A binder for this site on YybR, a putative HTH-type transcriptional regulator from Gammaproteobacteria, faces a mixed chemical problem. Positively charged arginine and lysine side chains lie beside aromatic groups and a proline-containing loop, so it must cover nonpolar surface without stranding charges away from water.

Target sequence: MSEKRFFPSNDDCPVRDVLTGLTSKWPMLILFALMDGEERFSGLQRRIEKISKRMLTVSLRDLERDGYITRTVYPEVPPRVEYALTEMGKEVVTPLVKLIRWAESRHDDIRDARGRYDEAKAK

Starting sequence of the 92-residue helical minibinder: HLSPEEEIERKLQEAKDDFNDFLFYLFEDIDDVIEYQGGNQDDLRKLGKLYKDVFKVFVKRIAKILGGEGKKDEAIKLLKKMTKDFKSDLKQ

Every structure and every gain, loss or tie described here is computed rather than measured. Each round mutates the running best binder, initially the starting design.

## Round 1: D17Y and F24M

On binder helix 1, D17 touches target S42 and forms a salt bridge with R46, while F24 rests against target F41, T57 and Y83. In complex with the target, the D17Y/F24M variant is predicted to be affinity-neutral, and the starting design stays.

Y17 replaces the salt bridge with packing against R46, and M24 loses Y83. Binder E28 rests against target R71 but nears the like-charged target E64. Gains and losses may cancel.

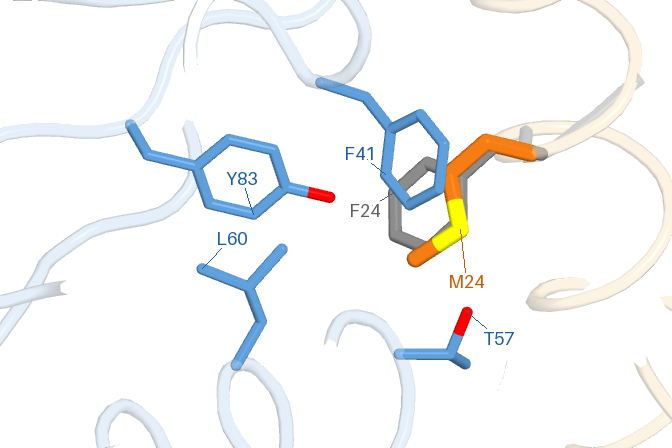
F24M beside target F41, T57, L60 and Y83, with the old side chain gray, the new one orange and target residues blue. Here and below, any dashes link polar atoms that lie close in one sampled model; some don't hold up in repeat predictions, and the text doesn't count them.

## Round 2: D29E

Binder D29, on helix 1, only grazes target R71. The predicted effect of D29E is that binding gets much stronger, and the mutation is carried forward.

E29 forms a salt bridge with R71, probably because an extra methylene brings the same charge within reach. Binder D31 also pairs with target R61, and binder D21 settles against target S42.

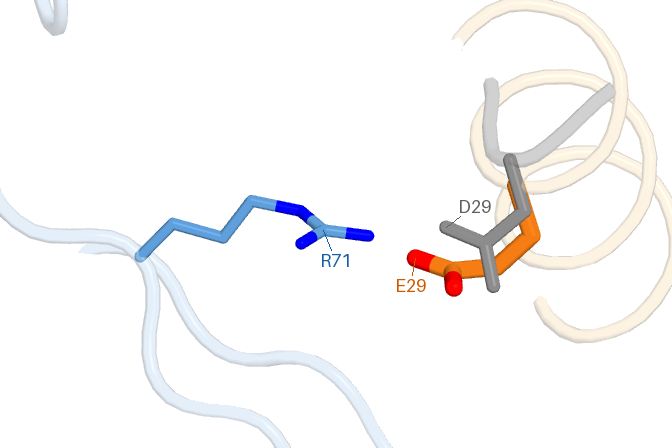
D29E beside target R71.

## Round 3: D53K and F58M

Consider D53K and F58M on binder helix 2, where D53 makes no lasting contact and F58 lies against target P78. Relative to the running best, modelled affinity is raised, and both are kept.

M58 retains P78, while binder K53 and V57 now meet target V77. Broader coverage of this nonpolar loop may explain the gain, though neither mutation can be credited alone.

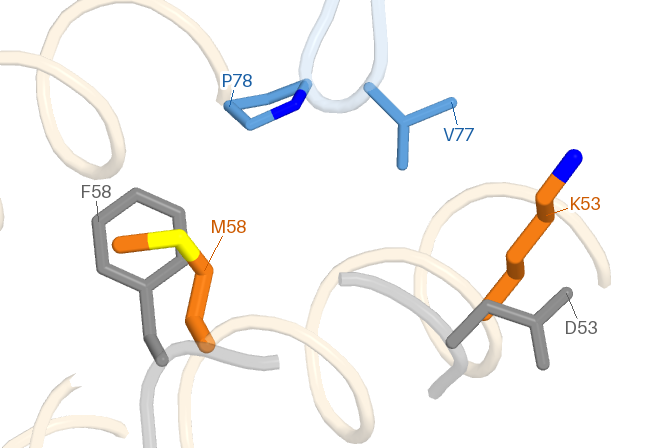
F58M and D53K beside target V77 and P78.

## Round 4: F22D and F24L

On binder helix 1, F22 covers target P78 and P79, and F24 contacts target F41, T57, L60 and Y83. The F22D/F24L pair is computed to be strongly affinity-reducing and is dropped.

D22 retains only P78, and L24 only F41 and T57. Binder V57 and M58 leave the target loop, and binder D31 loses its salt bridge. Placing a carboxylate against proline rings is plausibly costly, although L24 may contribute.

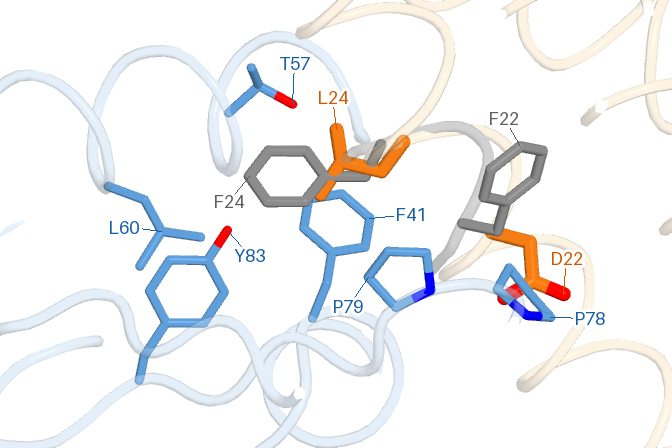
F24L and F22D beside target F41, T57, L60, P78, P79 and Y83.

## Round 5: D21E

Binder D21, on helix 1, pairs with target R40 and hydrogen-bonds to the backbone and side chain of target S42. With D21E, binding is expected to get much weaker, so aspartate stays.

E21 keeps these interactions and touches target F41, which binder F86 loses. The contacts hardly explain so large a loss; perhaps the longer side chain maintains them only under strain.

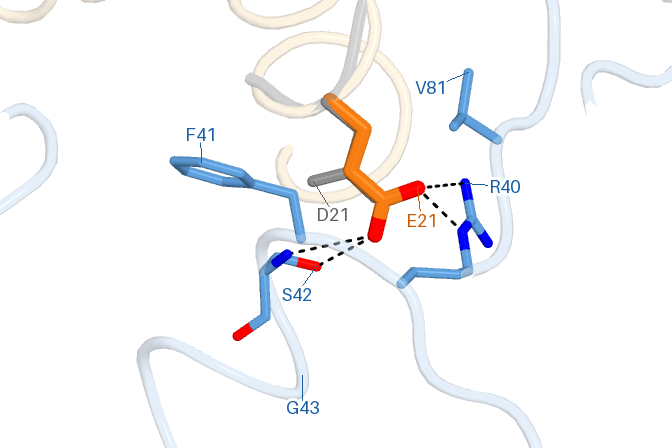
D21E beside target R40, F41, S42, G43 and V81.

## Round 6: D31E and A63K

Consider D31E and A63K. Binder D31 on helix 1 pairs with target R61, whereas binder A63 on helix 2 has no stable target partner. Predicted affinity is neither appreciably raised nor lowered, and neither is kept.

E31 only brushes R61, and K63 remains unengaged, suggesting that this salt bridge is dispensable.

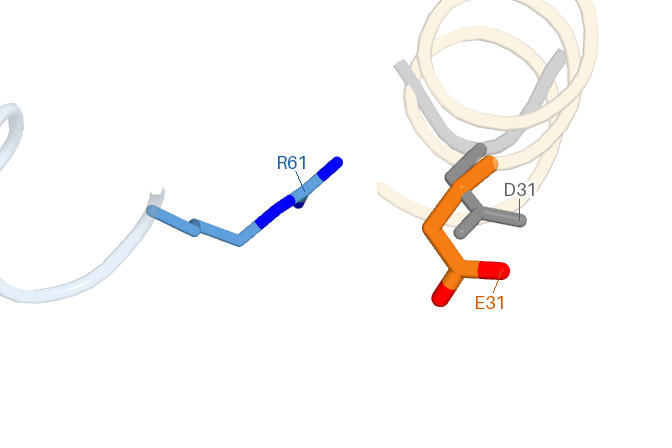
D31E beside target R61.

## Round 7: D21T and E29D

Binder D21 holds target R40 and S42, and binder E29 pairs with target R71. Together, D21T and E29D are predicted to be sharply affinity-reducing and are discarded.

The complex cannot be modelled reliably, so its contacts are unknown. E29D reverses the favorable mutation of round 2 and threonine lacks the charge to pair with R40, so both may contribute.

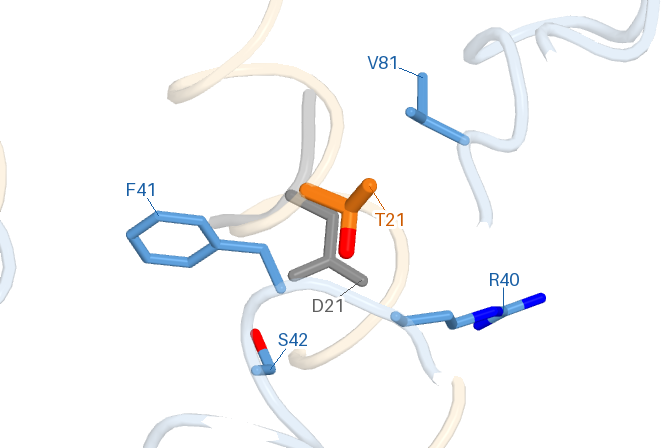
D21T beside target R40, F41, S42 and V81.

## Round 8: F22L and F86H

Binder F22 lies on target P78 and P79, while F86, on binder helix 3, contacts target F41 and K53. The expected effect of F22L with F86H is much weaker binding, and the running best stands.

L22 keeps both prolines, but H86 loses F41 and scarcely reaches target K53. New contacts, from binder N20 to target K53 and binder L50 to target P79, do not compensate. Polar histidine may suit this patch poorly, though its effect is not isolated.

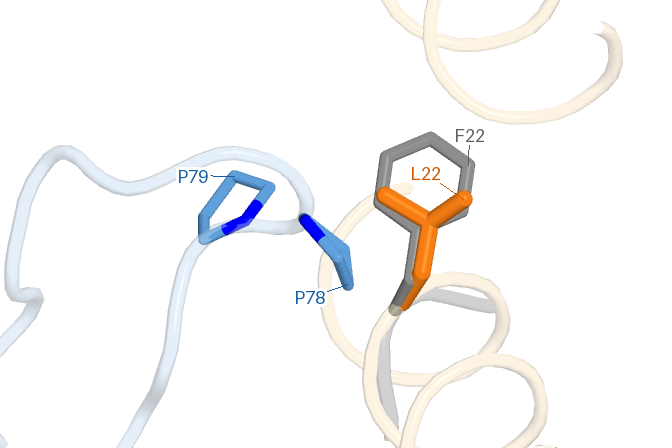
F22L beside target P78 and P79.

## Round 9: Y25V and V54L

Take Y25V with V54L. On binder helix 1, Y25 spans target R71, V73, P79 and V81; on helix 2, V54 touches target P78. Relative to the running best, computed affinity is lowered, and both are dropped.

L54 retains P78, but V25 only skims R71 and V81, and binder E29 loses its salt bridge. The tyrosine ring probably both covers the strands and helps position R71.

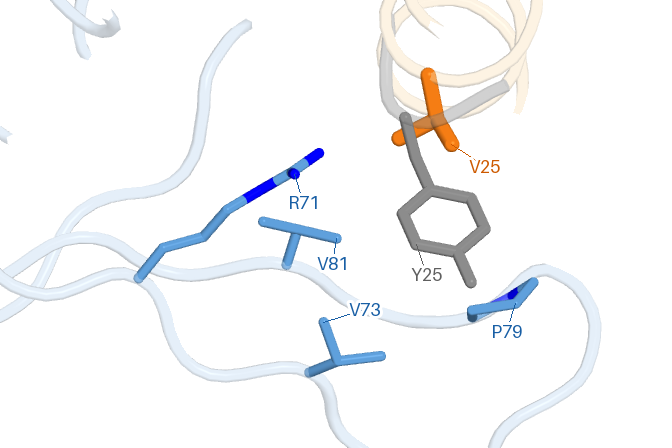
Y25V beside target R71, V73, P79 and V81.

## Round 10: D17L

Binder D17 touches target S42 and pairs with target R46. D17L is modelled as an affinity-reducing mutation and is not kept.

L17 retains S42 but loses R46. Tyrosine, tolerated alongside F24M in round 1, still lay against R46, so engaging this arginine may matter more than charge itself.

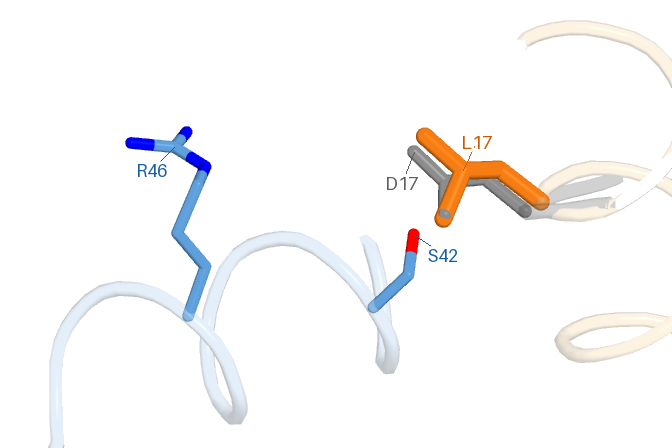
D17L beside target S42 and R46.

## Round 11: N20Y and E28Q

On binder helix 1, N20 lightly touches target F41, Q45 and K53. Binder E28, initially paired with target R71, now pairs with target R61. With N20Y and E28Q, binding is predicted to get weaker, so neither is adopted.

Y20 lies against target F41, S42 and K53 and hydrogen-bonds to Q45. Q28 hydrogen-bonds to target Y83, while binder D32 replaces D31 at R61. Losing the charge of E28 may outweigh the added contacts, or tyrosine may fit awkwardly.

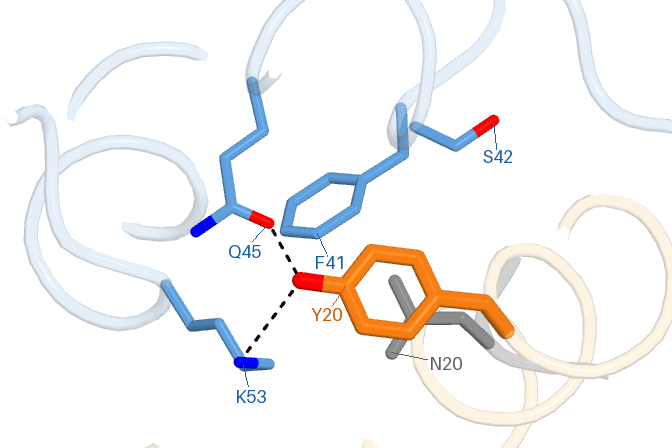
N20Y beside target F41, S42, Q45 and K53.

## Round 12: F24V and V54T

Consider F24V and V54T, where binder F24 contacts target F41, T57, L60 and Y83, and binder V54 meets target P78. Expected affinity is about level with the running best, which stays.

V24 reaches only F41, and T54 keeps P78. Binder E28 gains T57, while binder F86 loses F41. A large ring at binder position 24 appears unnecessary.

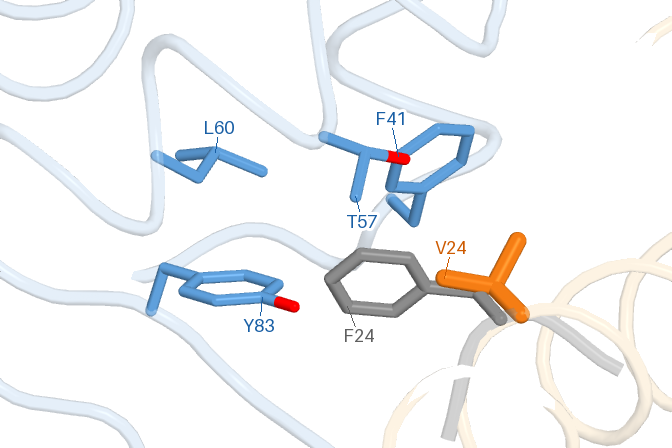
F24V beside target F41, T57, L60 and Y83.

## Round 13: F24V and F86V

Binder F24 and F86 both touch target F41; the former also reaches target T57, L60 and Y83, and the latter target K53. The F24V/F86V variant is predicted to be affinity-enhancing and becomes the running best.

V24 keeps F41, and V86 keeps target K53. Binder D21 gains F41 and binder E28 gains T57, while binder D31 loses its salt bridge. Comparison with round 12 points toward V86 or the pairing of valines, although V54T clouds that comparison. Smaller side chains may let the helices seat better.

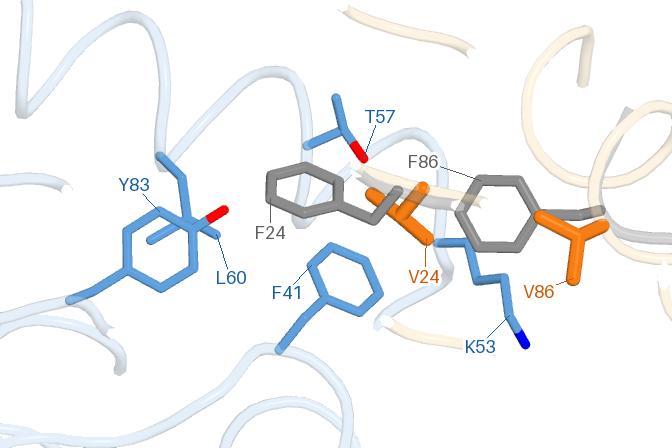
F24V and F86V beside target F41, K53, T57, L60 and Y83.

## Round 14: N20S and D32N

On binder helix 1, N20 grazes target F41, S42 and K53, and D32 now pairs with target R61. The predicted effect of N20S with D32N is that binding gets neither stronger nor weaker, and both are set aside.

S20 only brushes target K53, and N32 has no lasting partner. Binder E28 may be enough to satisfy R61.

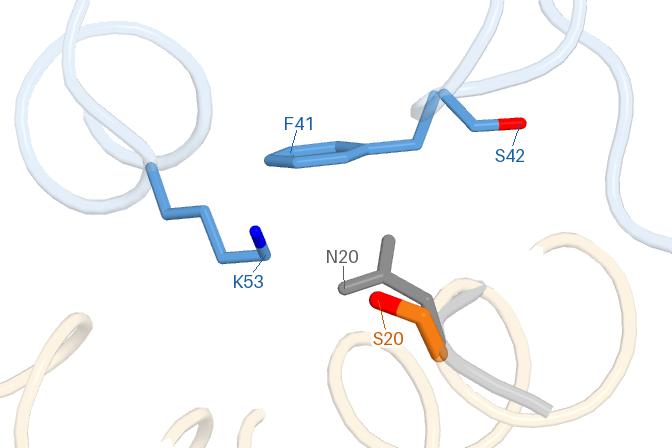
N20S beside target F41, S42 and K53.

## Round 15: N20Q and E74Y

Take N20Q with E74Y. Binder N20 skims target F41, S42 and K53, while E74, on binder helix 3, makes no persistent contact. Modelled affinity is essentially unchanged, and the running best stays.

Q20 settles against target K53 as binder V86 loses it, possibly an even exchange. Y74 remains unengaged.

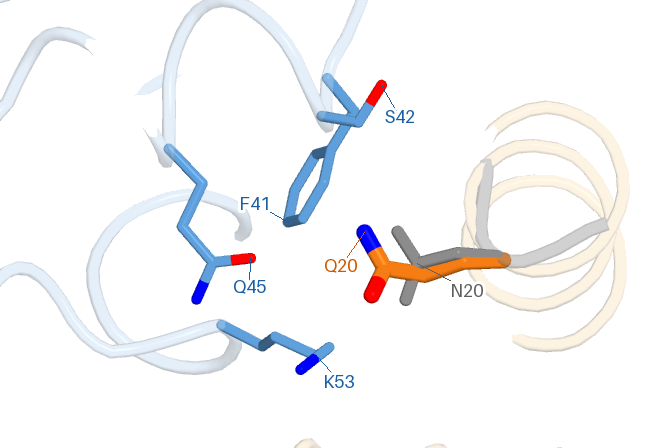
N20Q beside target F41, S42, Q45 and K53.

## Round 16: N20Q and K71Q

Here N20Q, at the same lightly engaged position, accompanies K71Q, at a binder loop residue with no stable target contact. The pair is computed to be affinity-neutral and is not kept.

Q20 again rests on target K53, and Q71 finds no partner. The added contact seems to be worth little.

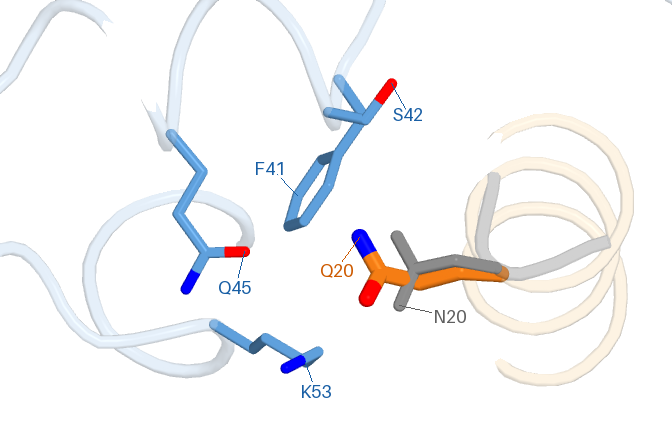
N20Q beside target F41, S42, Q45 and K53.

## The resulting design

The overall best is the round 13 design, carrying F24V, D29E, D53K, F58M and F86V. It is predicted to bind far better than the start, with a confidently modelled interface.

Final sequence: HLSPEEEIERKLQEAKDDFNDFLVYLFEEIDDVIEYQGGNQDDLRKLGKLYKKVFKVMVKRIAKILGGEGKKDEAIKLLKKMTKDVKSDLKQ

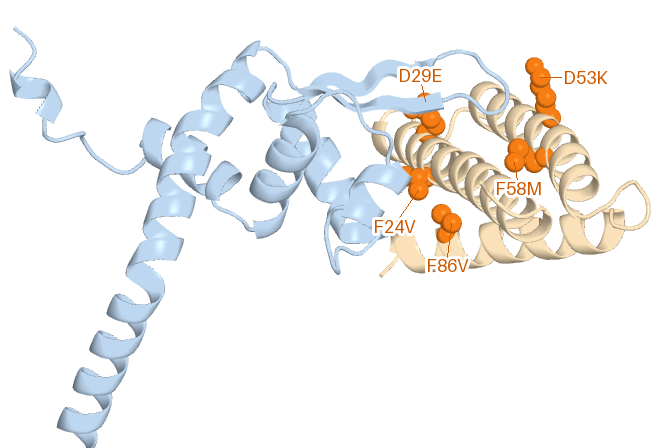
The whole final complex, with the target pale blue, the binder pale orange and side chains that differ from the start as orange spheres.

The predictions favor an acidic binder helix 1 with side chains matched in length to their partners: aspartate at 21 for target R40 and S42, and glutamate at 29 for target R71. Binder D17, D18 and E28 pair with target R46, R40 and R61, respectively, while salt bridges from binder positions 31 and 32 appear optional.

For packing, they favor binder F22 on the target prolines and Y25 across the strands, with binder K53, V54, V57 and M58 covering target V77 and P78. At binder positions 24 and 86, paired valines are preferred to phenylalanines.

They disfavor lengthening binder D21, shortening E29 or placing leucine at 17. On the less certain evidence of paired mutations, they also caution against an acid at 22, a small residue at 25, histidine at 86 and removing the charge at 21 or 28.